# Mutating a minibinder against a winged helix-turn-helix regulator

The target was a winged helix-turn-helix transcriptional regulator from Methanotrichaceae.

Target sequence: MLMVVGNLAGAGMDLAGRKTCDVSKAMSKLYKNSSKNIARILYEDRTGRGFGDLQAETGLTRNKLNHELISMRNLDLAKLVDGKYYLTWYGALLLENADLCERALAEIDENKLFEPVNPEPVD

Starting minibinder: MSEKRKERIREKLREIAKQIPPGSPIQNFFEEQLIKKVLERNPPEEAEEIIEIIKEVLKEVLEEQEKKLKELLNQ

In silico complex, binder last:
């Protein structure tokens, strides 16, 4: 049910205040491997993580992790409070939707749906 | 492009697209990724045909969800 599925009503409120290009940019960010890993860690432990903890868990260099976190904060996907990083409710919502997109896109690849292969002989 | 291939694409894409919340910017991102995959893998003429199918199917899925929403609101 669309009304029961918070994506239209709840996402409409959260997304209605944001331009389509901004949401698409945030989705693209979360679809990238390194930012997705950061978001996943923050999603699974909502009590926040310090920079050092994130660096140890992701294996990213200091510069790369800092760049990713700044980008995520600029997109309102993460926030920094008292030295710890947290996923925003918007970031959590988009991560859940990015997971849906990832599974759907993987199914496209698994079925080779768009591959120009195996033309059957024309009778 | 064969009618068999077109029908397979429509049928399978409809199944998969229902996993994406319709009528949201998330669906737009999904569409963008699909088009990217098509352009990377197909010659231009076939890519145009497949992209049109993608747009048709995603529109149909959206329309189906809009109908369900209207039914819920009219209860």
């Amino acid at each position: 049910m669309l009304m029961v599925v918070g994506n239209l009503a709840g996402a409409g409120m959260d997304l209605a205040g944001r331009k389509t290009c901004d949401v698409s940019k945030a989705m693209s960010k979360l679809y990238k491997n390194s930012s997705k890993n950061i978001a996943r860690i923050l999603y699974e432990d909502r009590t926040g993580r310090g920079f050092g903890d994130l660096q140890a868990e992701t294996g990213l260099t200091r510069n790369k992790l800092n760049h990713e976190l700044i980008s995520m904060r600029n997109l309102d996907l993460a926030k920094l409070v008292d030295g710890k990083y947290y996923l925003t409710w918007y970031g959590a919502l988009l991560l859940e939707n990015a997971d849906l997109c990832e599974r759907a896109l993987a199914e496209i690849d698994e079925n080779k749906l768009f591959e120009p292969v195996n033309p059957e002989p024309v009778d | 492009m064969s009618e068999k291939r077109k029908e397979r694409i429509r049928e399978k894409l409809r199944e998969i697209a229902k996993q994406i919340p319709p009528g949201s910017p998330i669906q737009n991102f999904f569409e963008e990724q699909l088009i990217k995959k098509v352009l990377e893998r197909n010659p231009p003429e076939e890519a145009e045909e497949i992209i049109e199918i993608i747009k048709e199917v995603l529109k149909e899925v959206l329309e189906e969800q809009e109908k369900k929403l209207k039914e819920l609101l009219n209860q």

Every structure and outcome here was predicted by computer, with attention to the binding interface, and none was measured.

Trial 1. P21F increased predicted affinity. In the loop after the binder's first helix, proline had rested against target L100. Phenylalanine reached target L8 instead, while binder P22, I26 and F30 picked up contacts with target L8, L94 and C101. That wider hydrophobic contact probably outweighed a lost hydrogen bond from binder E32 to target S24. This design became the running best.

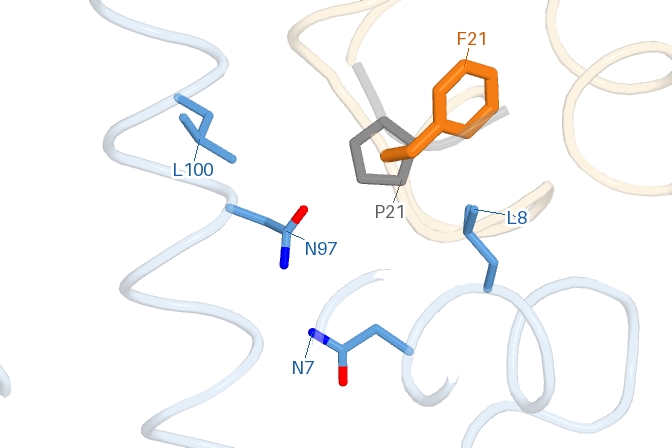
P21F near target L8, N97 and L100, with the old side chain in gray, the new one in orange and the target's residues in blue. Only one of the repeated predictions is pictured each time, with dashes for its possible hydrogen bonds; only those that persist from model to model count as bonds in the text.

Trial 2. Q19R/G23W/S24P was predicted to strengthen binding greatly. At the end of the first helix, arginine turned a hydrogen bond with target E107 into a salt bridge, and binder K12 paired with E107 too. In the loop, where glycine had held no steady contact, tryptophan lay across target L15, R18, V23 and Y90. Position 24 stayed off the target. Both charge pairing and the broad ring plausibly helped, and all three mutations were carried forward.

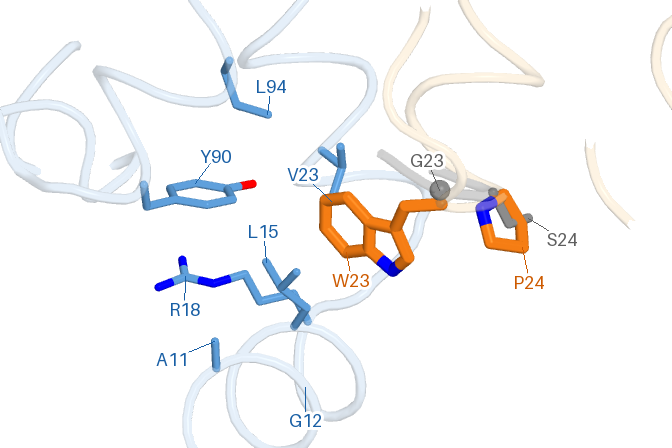
G23W and S24P, with target L15, R18, V23 and Y90.

Trial 3. With R5L/K12N/W23L, predicted affinity was far lower. L5 touched target V117 but lacked arginine's hydrogen bond to the target's E115 backbone, and N12 gave up the salt bridge to target E107. L23 met target G12 and L15, leaving R18, V23 and Y90 behind, so leucine seems too small to cover that patch. Any of these losses could have mattered, and the running best stood.

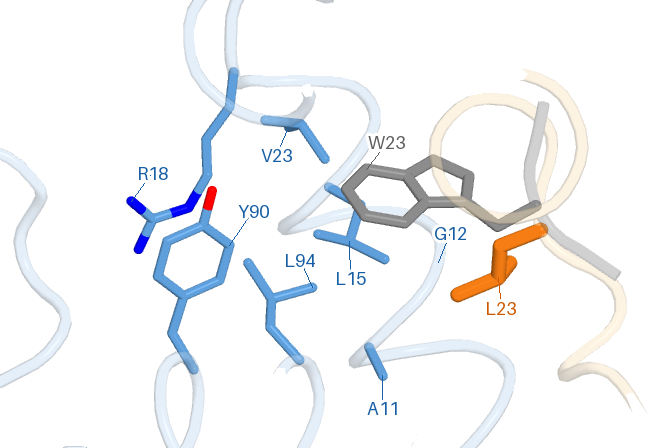
W23L, with target G12, L15, R18, V23 and Y90.

Trial 4. I9K/F21Y/K37R was predicted to be strongly deleterious and was dropped. K9 gained a backbone hydrogen bond to target L113, but put a charge beside that leucine, and binder R5 and R8 lost their hydrogen bonds to the target. Y21 lost contact with target L93. In the second helix, R37 kept the salt bridge to target D109, but left F114 and came near the target's like-charged K32. We cannot separate these possible costs.

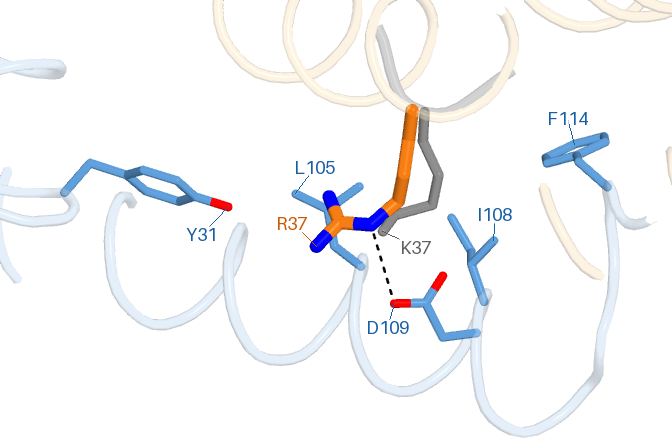
K37R, with target Y31, L105, D109 and F114.

Trial 5. E48K was predicted to be neutral. Neither side chain at this third-helix position made steady contact with the target, which probably explains why even a charge reversal went unnoticed. The running best stayed.

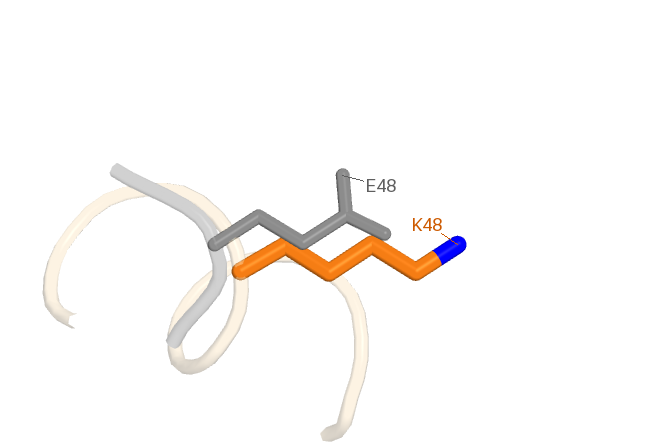
E48K, with no target residue close enough to be drawn.

Trial 6. Predicted affinity hardly moved with R5H/N42G, and the pair was not kept. Histidine preserved the hydrogen bond to the target's E115 backbone and added one to L113. Glycine, in the loop after the second helix, lost asparagine's bond to the target's F114 backbone, and binder R8 lost its bond to target N111. Either the changes balanced, or these bonds mattered little individually.

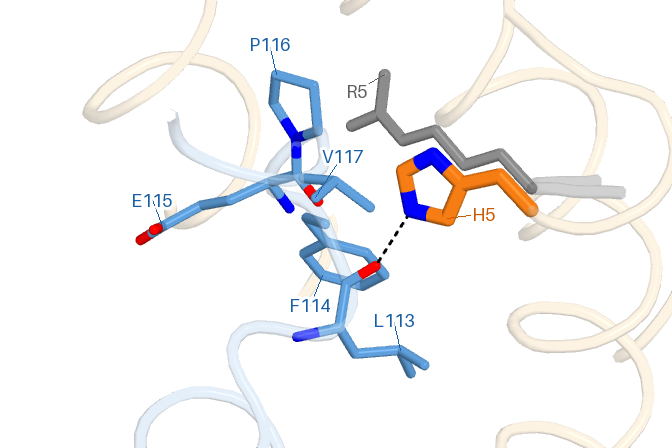
R5H, with target residues L113 through V117.

Trial 7. The I9L/F21I/E46F variant was predicted to bind more weakly, so it was set aside. L9 extended from target L113 to F114, and F46, replacing a glutamate that had only grazed target P116, met V117. I21 kept its backbone hydrogen bond to target N97 but no longer reached L15. The shorter, branched side chain may have cost more than the other additions returned.

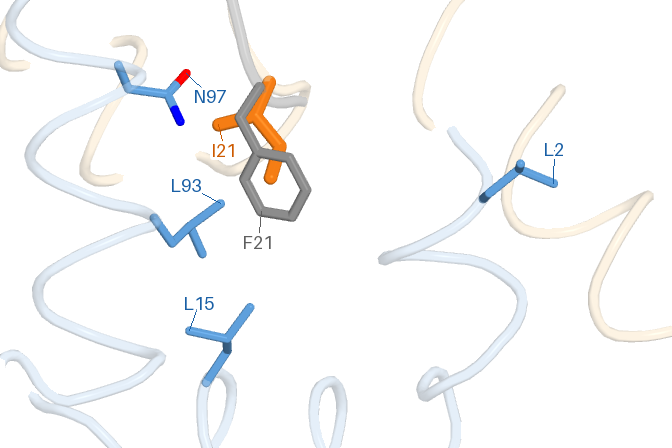
F21I, with target L2, L15, L93 and N97.

Trial 8. R8K/F30S/L73R sharply decreased predicted affinity and was not adopted. K8 stayed against target L113 without arginine's hydrogen bond to the N111 backbone. In the second helix, F30 had covered target C101 and A104, whereas serine only brushed C101. Near the binder's end, R73 lost leucine's contact with target L8. Two hydrophobic side chains had become polar, a likely source of the decrease.

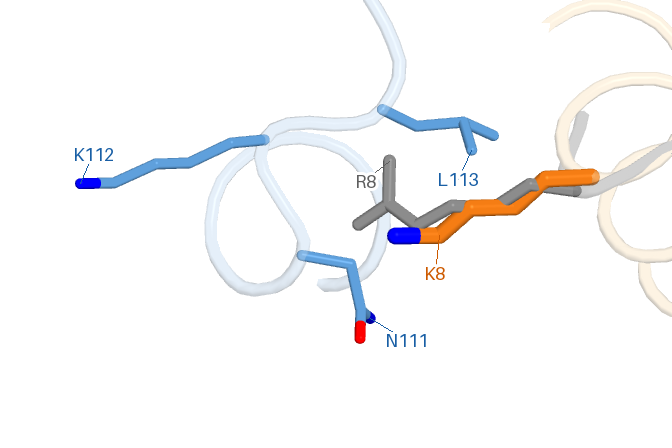
R8K, with target N111, K112 and L113.

Trial 9. R8Q/L69A left predicted affinity about the same, and the running best was unchanged. Q8 lost the hydrogen bond to target N111 and most contact with L113, while A69 gave up a faint contact with target L8. So arginine at position 8 looked dispensable, which suggests that F30S or L73R mattered more in the previous trial.

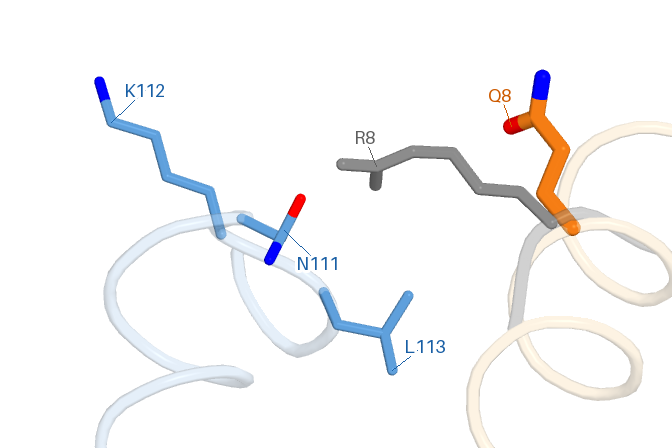
R8Q, with target N111, K112 and L113.

Trial 10. R19K/F21P/W23G was predicted to weaken binding greatly and was discarded. K19 still formed a salt bridge with target E107, although binder K12 lost its own. Proline returned to target L100, abandoning L15, L93 and the hydrogen bond to N97, and glycine left the tryptophan's patch bare. Removing both loop aromatics is the most natural explanation.

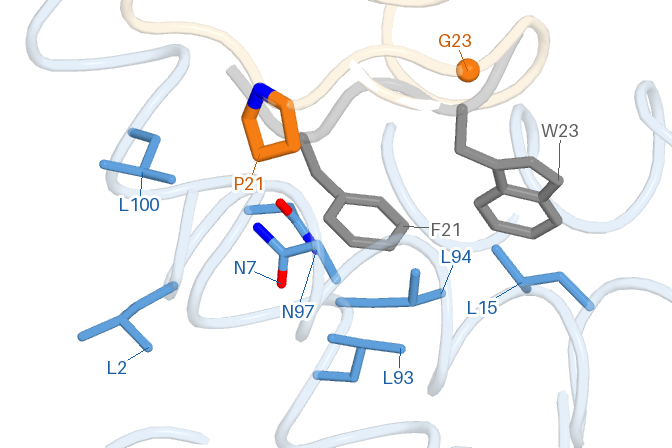
F21P and W23G, with target L15, L93, N97 and L100.

Trial 11. For Q27Y/K36N, predicted affinity was higher. Neither second-helix position made steady contact with the target before or after, and elsewhere binder R41 merely lost its packing against target E115. The contacts do not explain the gain. Both mutations joined the running best.

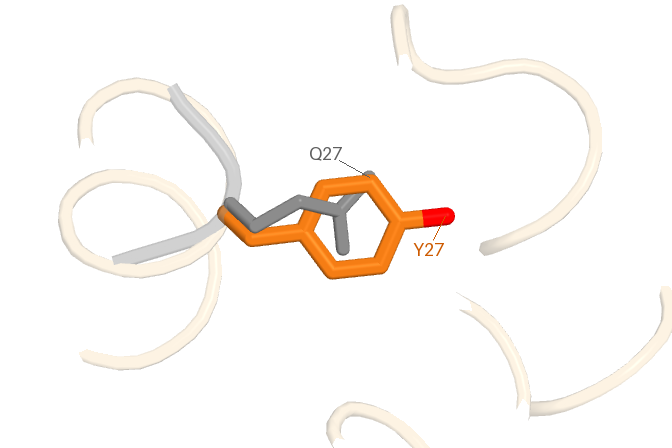
Q27Y, with no target residue close enough to be drawn.

Trial 12. I16K made little difference to predicted affinity and was not retained. Lysine's long carbon chain lay against target A104, E107 and I108, as isoleucine had, and its tip formed a salt bridge with E107. Binder K12 lost its bridge to that same glutamate, so one partner apparently just replaced another.

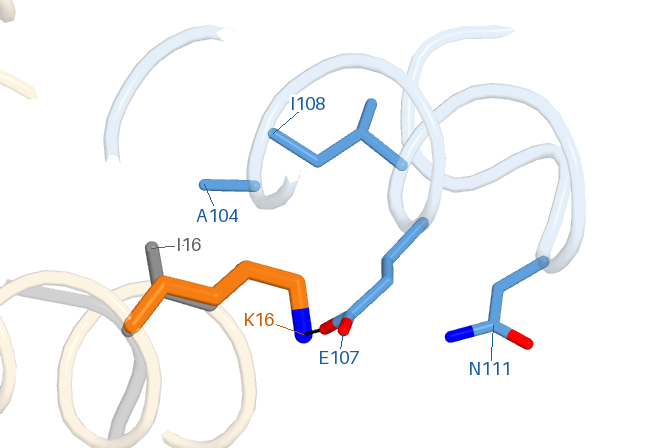
I16K, with target A104, E107, I108 and N111.

Trial 13. N28D was predicted to be neutral, leaving the running best in place. This second-helix asparagine had only skimmed target T20, and aspartate made no steady contact. There seems to have been little to lose.

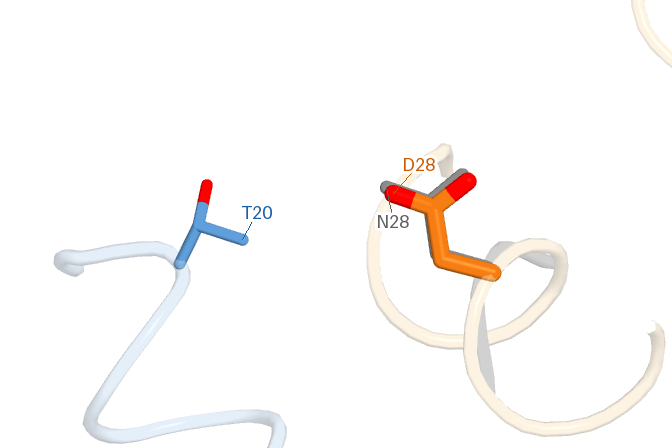
N28D, with target T20.

Trial 14. Predicted affinity fell steeply with I26F, which was not kept. Isoleucine, early in the second helix, had fitted against target M27, L94 and N97. Phenylalanine kept these and added L93, but binder F21 lost target L15 and L93 and shifted toward L8. The larger ring probably crowded its neighbor out of position. Notice that a residue can gain a contact at the expense of the whole interface.

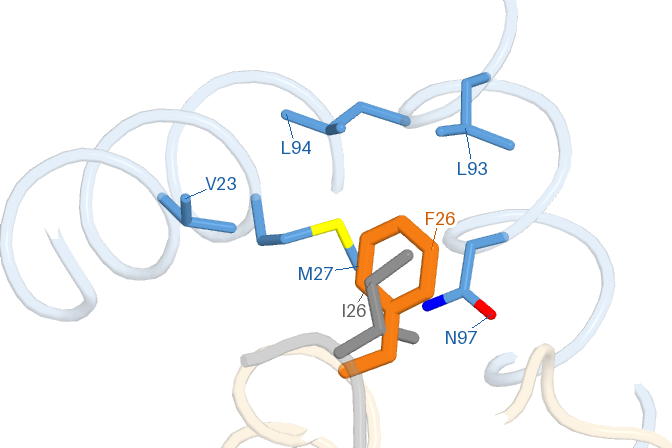
I26F, with target M27, L93, L94 and N97.

Trial 15. L13F/R41A was predicted to be deleterious and went no further. F13, in the first helix, pressed against target I108 and F114, which leucine had only brushed. At the end of the second helix, however, alanine removed salt bridges to target D109 and E115, and binder K12 also lost its bridge to E107. The lost charge pairs may have outweighed the extra packing.

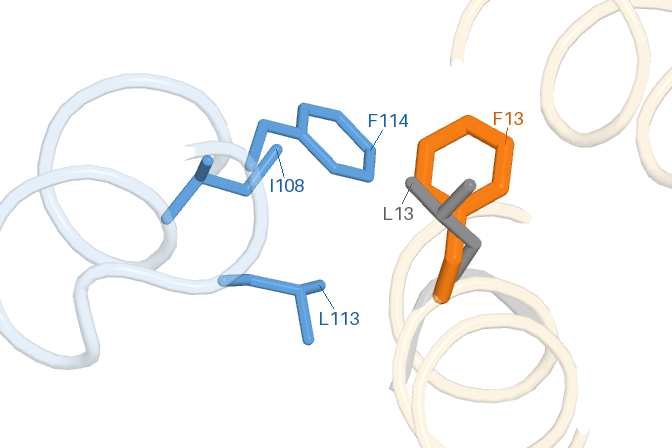
L13F, with target I108, L113 and F114.

Trial 16. K12A/R19E lowered predicted affinity, and the running best remained. A12 still touched target L113, and E19 lightly met target N97 and L100, but neither could form a salt bridge with E107. That acidic residue had lost its positive partners, which probably accounts for the decline.

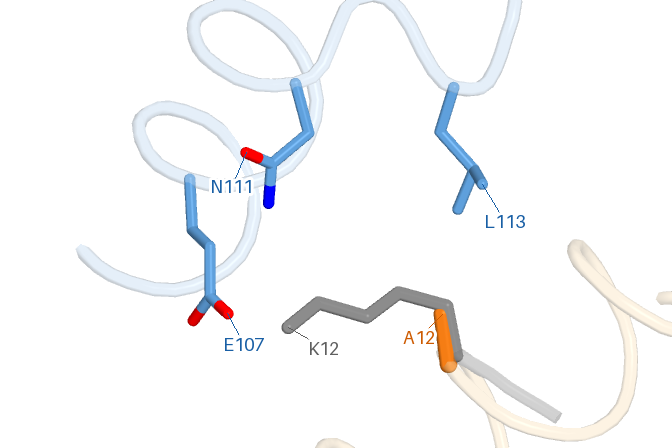
K12A, with target E107, N111 and L113.

Trial 17. L13A/R19L/F21S was predicted to bind far more weakly and was dropped. A13 lost leucine's light contacts, and L19 could not pair with target E107. S21 only grazed target N97, leaving L15 and L93, and binder W23 lost target L15 and R18 as well. This suggests that F21 helped position the tryptophan, though the trial did not isolate that effect.

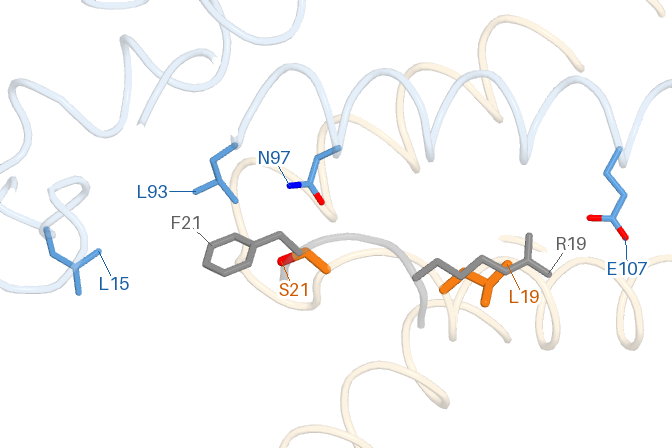
F21S and R19L, with target L15, L93, N97 and E107.

The best design overall came from trial 11. It carried Q19R/P21F/G23W/S24P/Q27Y/K36N and was predicted to bind far more tightly than the start, with a confidently modelled interface.

Final minibinder: MSEKRKERIREKLREIAKRIFPWPPIYNFFEEQLINKVLERNPPEEAEEIIEIIKEVLKEVLEEQEKKLKELLNQ

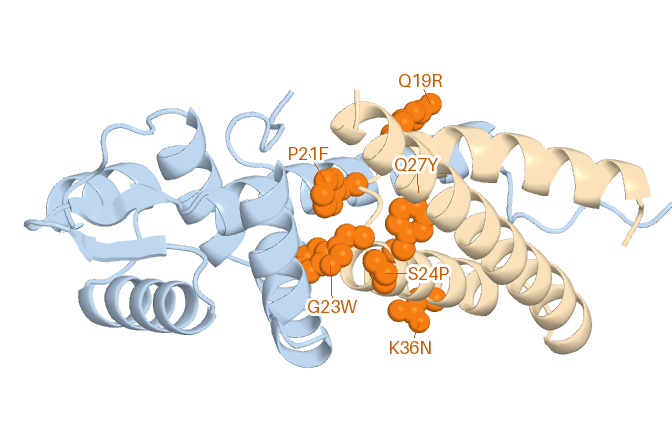
The whole final complex, with the target in pale blue, the binder in pale orange and side chains that differ from the start as orange spheres.

So what does this target want? The predictions favor aromatic side chains in the binder's first loop: F21 against target L15 and L93, and W23 across target L15, R18, V23 and Y90. Beside them, they favor isoleucine over a bulky ring at position 26. The hydrophobic surface continued with binder F29 and F30 around target C101, and with L34, V38, I50 and I54 around target F114, although of these only F30 was mutated.

The predictions also favor positive partners for the target's acidic residues: binder K12 and R19 for E107, K37 for D109, and R41 for D109 and E115. Binder positions 8, 16, 28 and 48 tolerated the substitutions seen in neutral trials, while Y27 and N36 helped as a pair for reasons that remained unclear.

They argue against shrinking the loop aromatics, crowding position 26, making hydrophobic contacts such as F30 polar, or removing salt bridges without replacing them. Of these cautions, only the one at position 26 rested on a single mutation, and the others were inferred from combinations.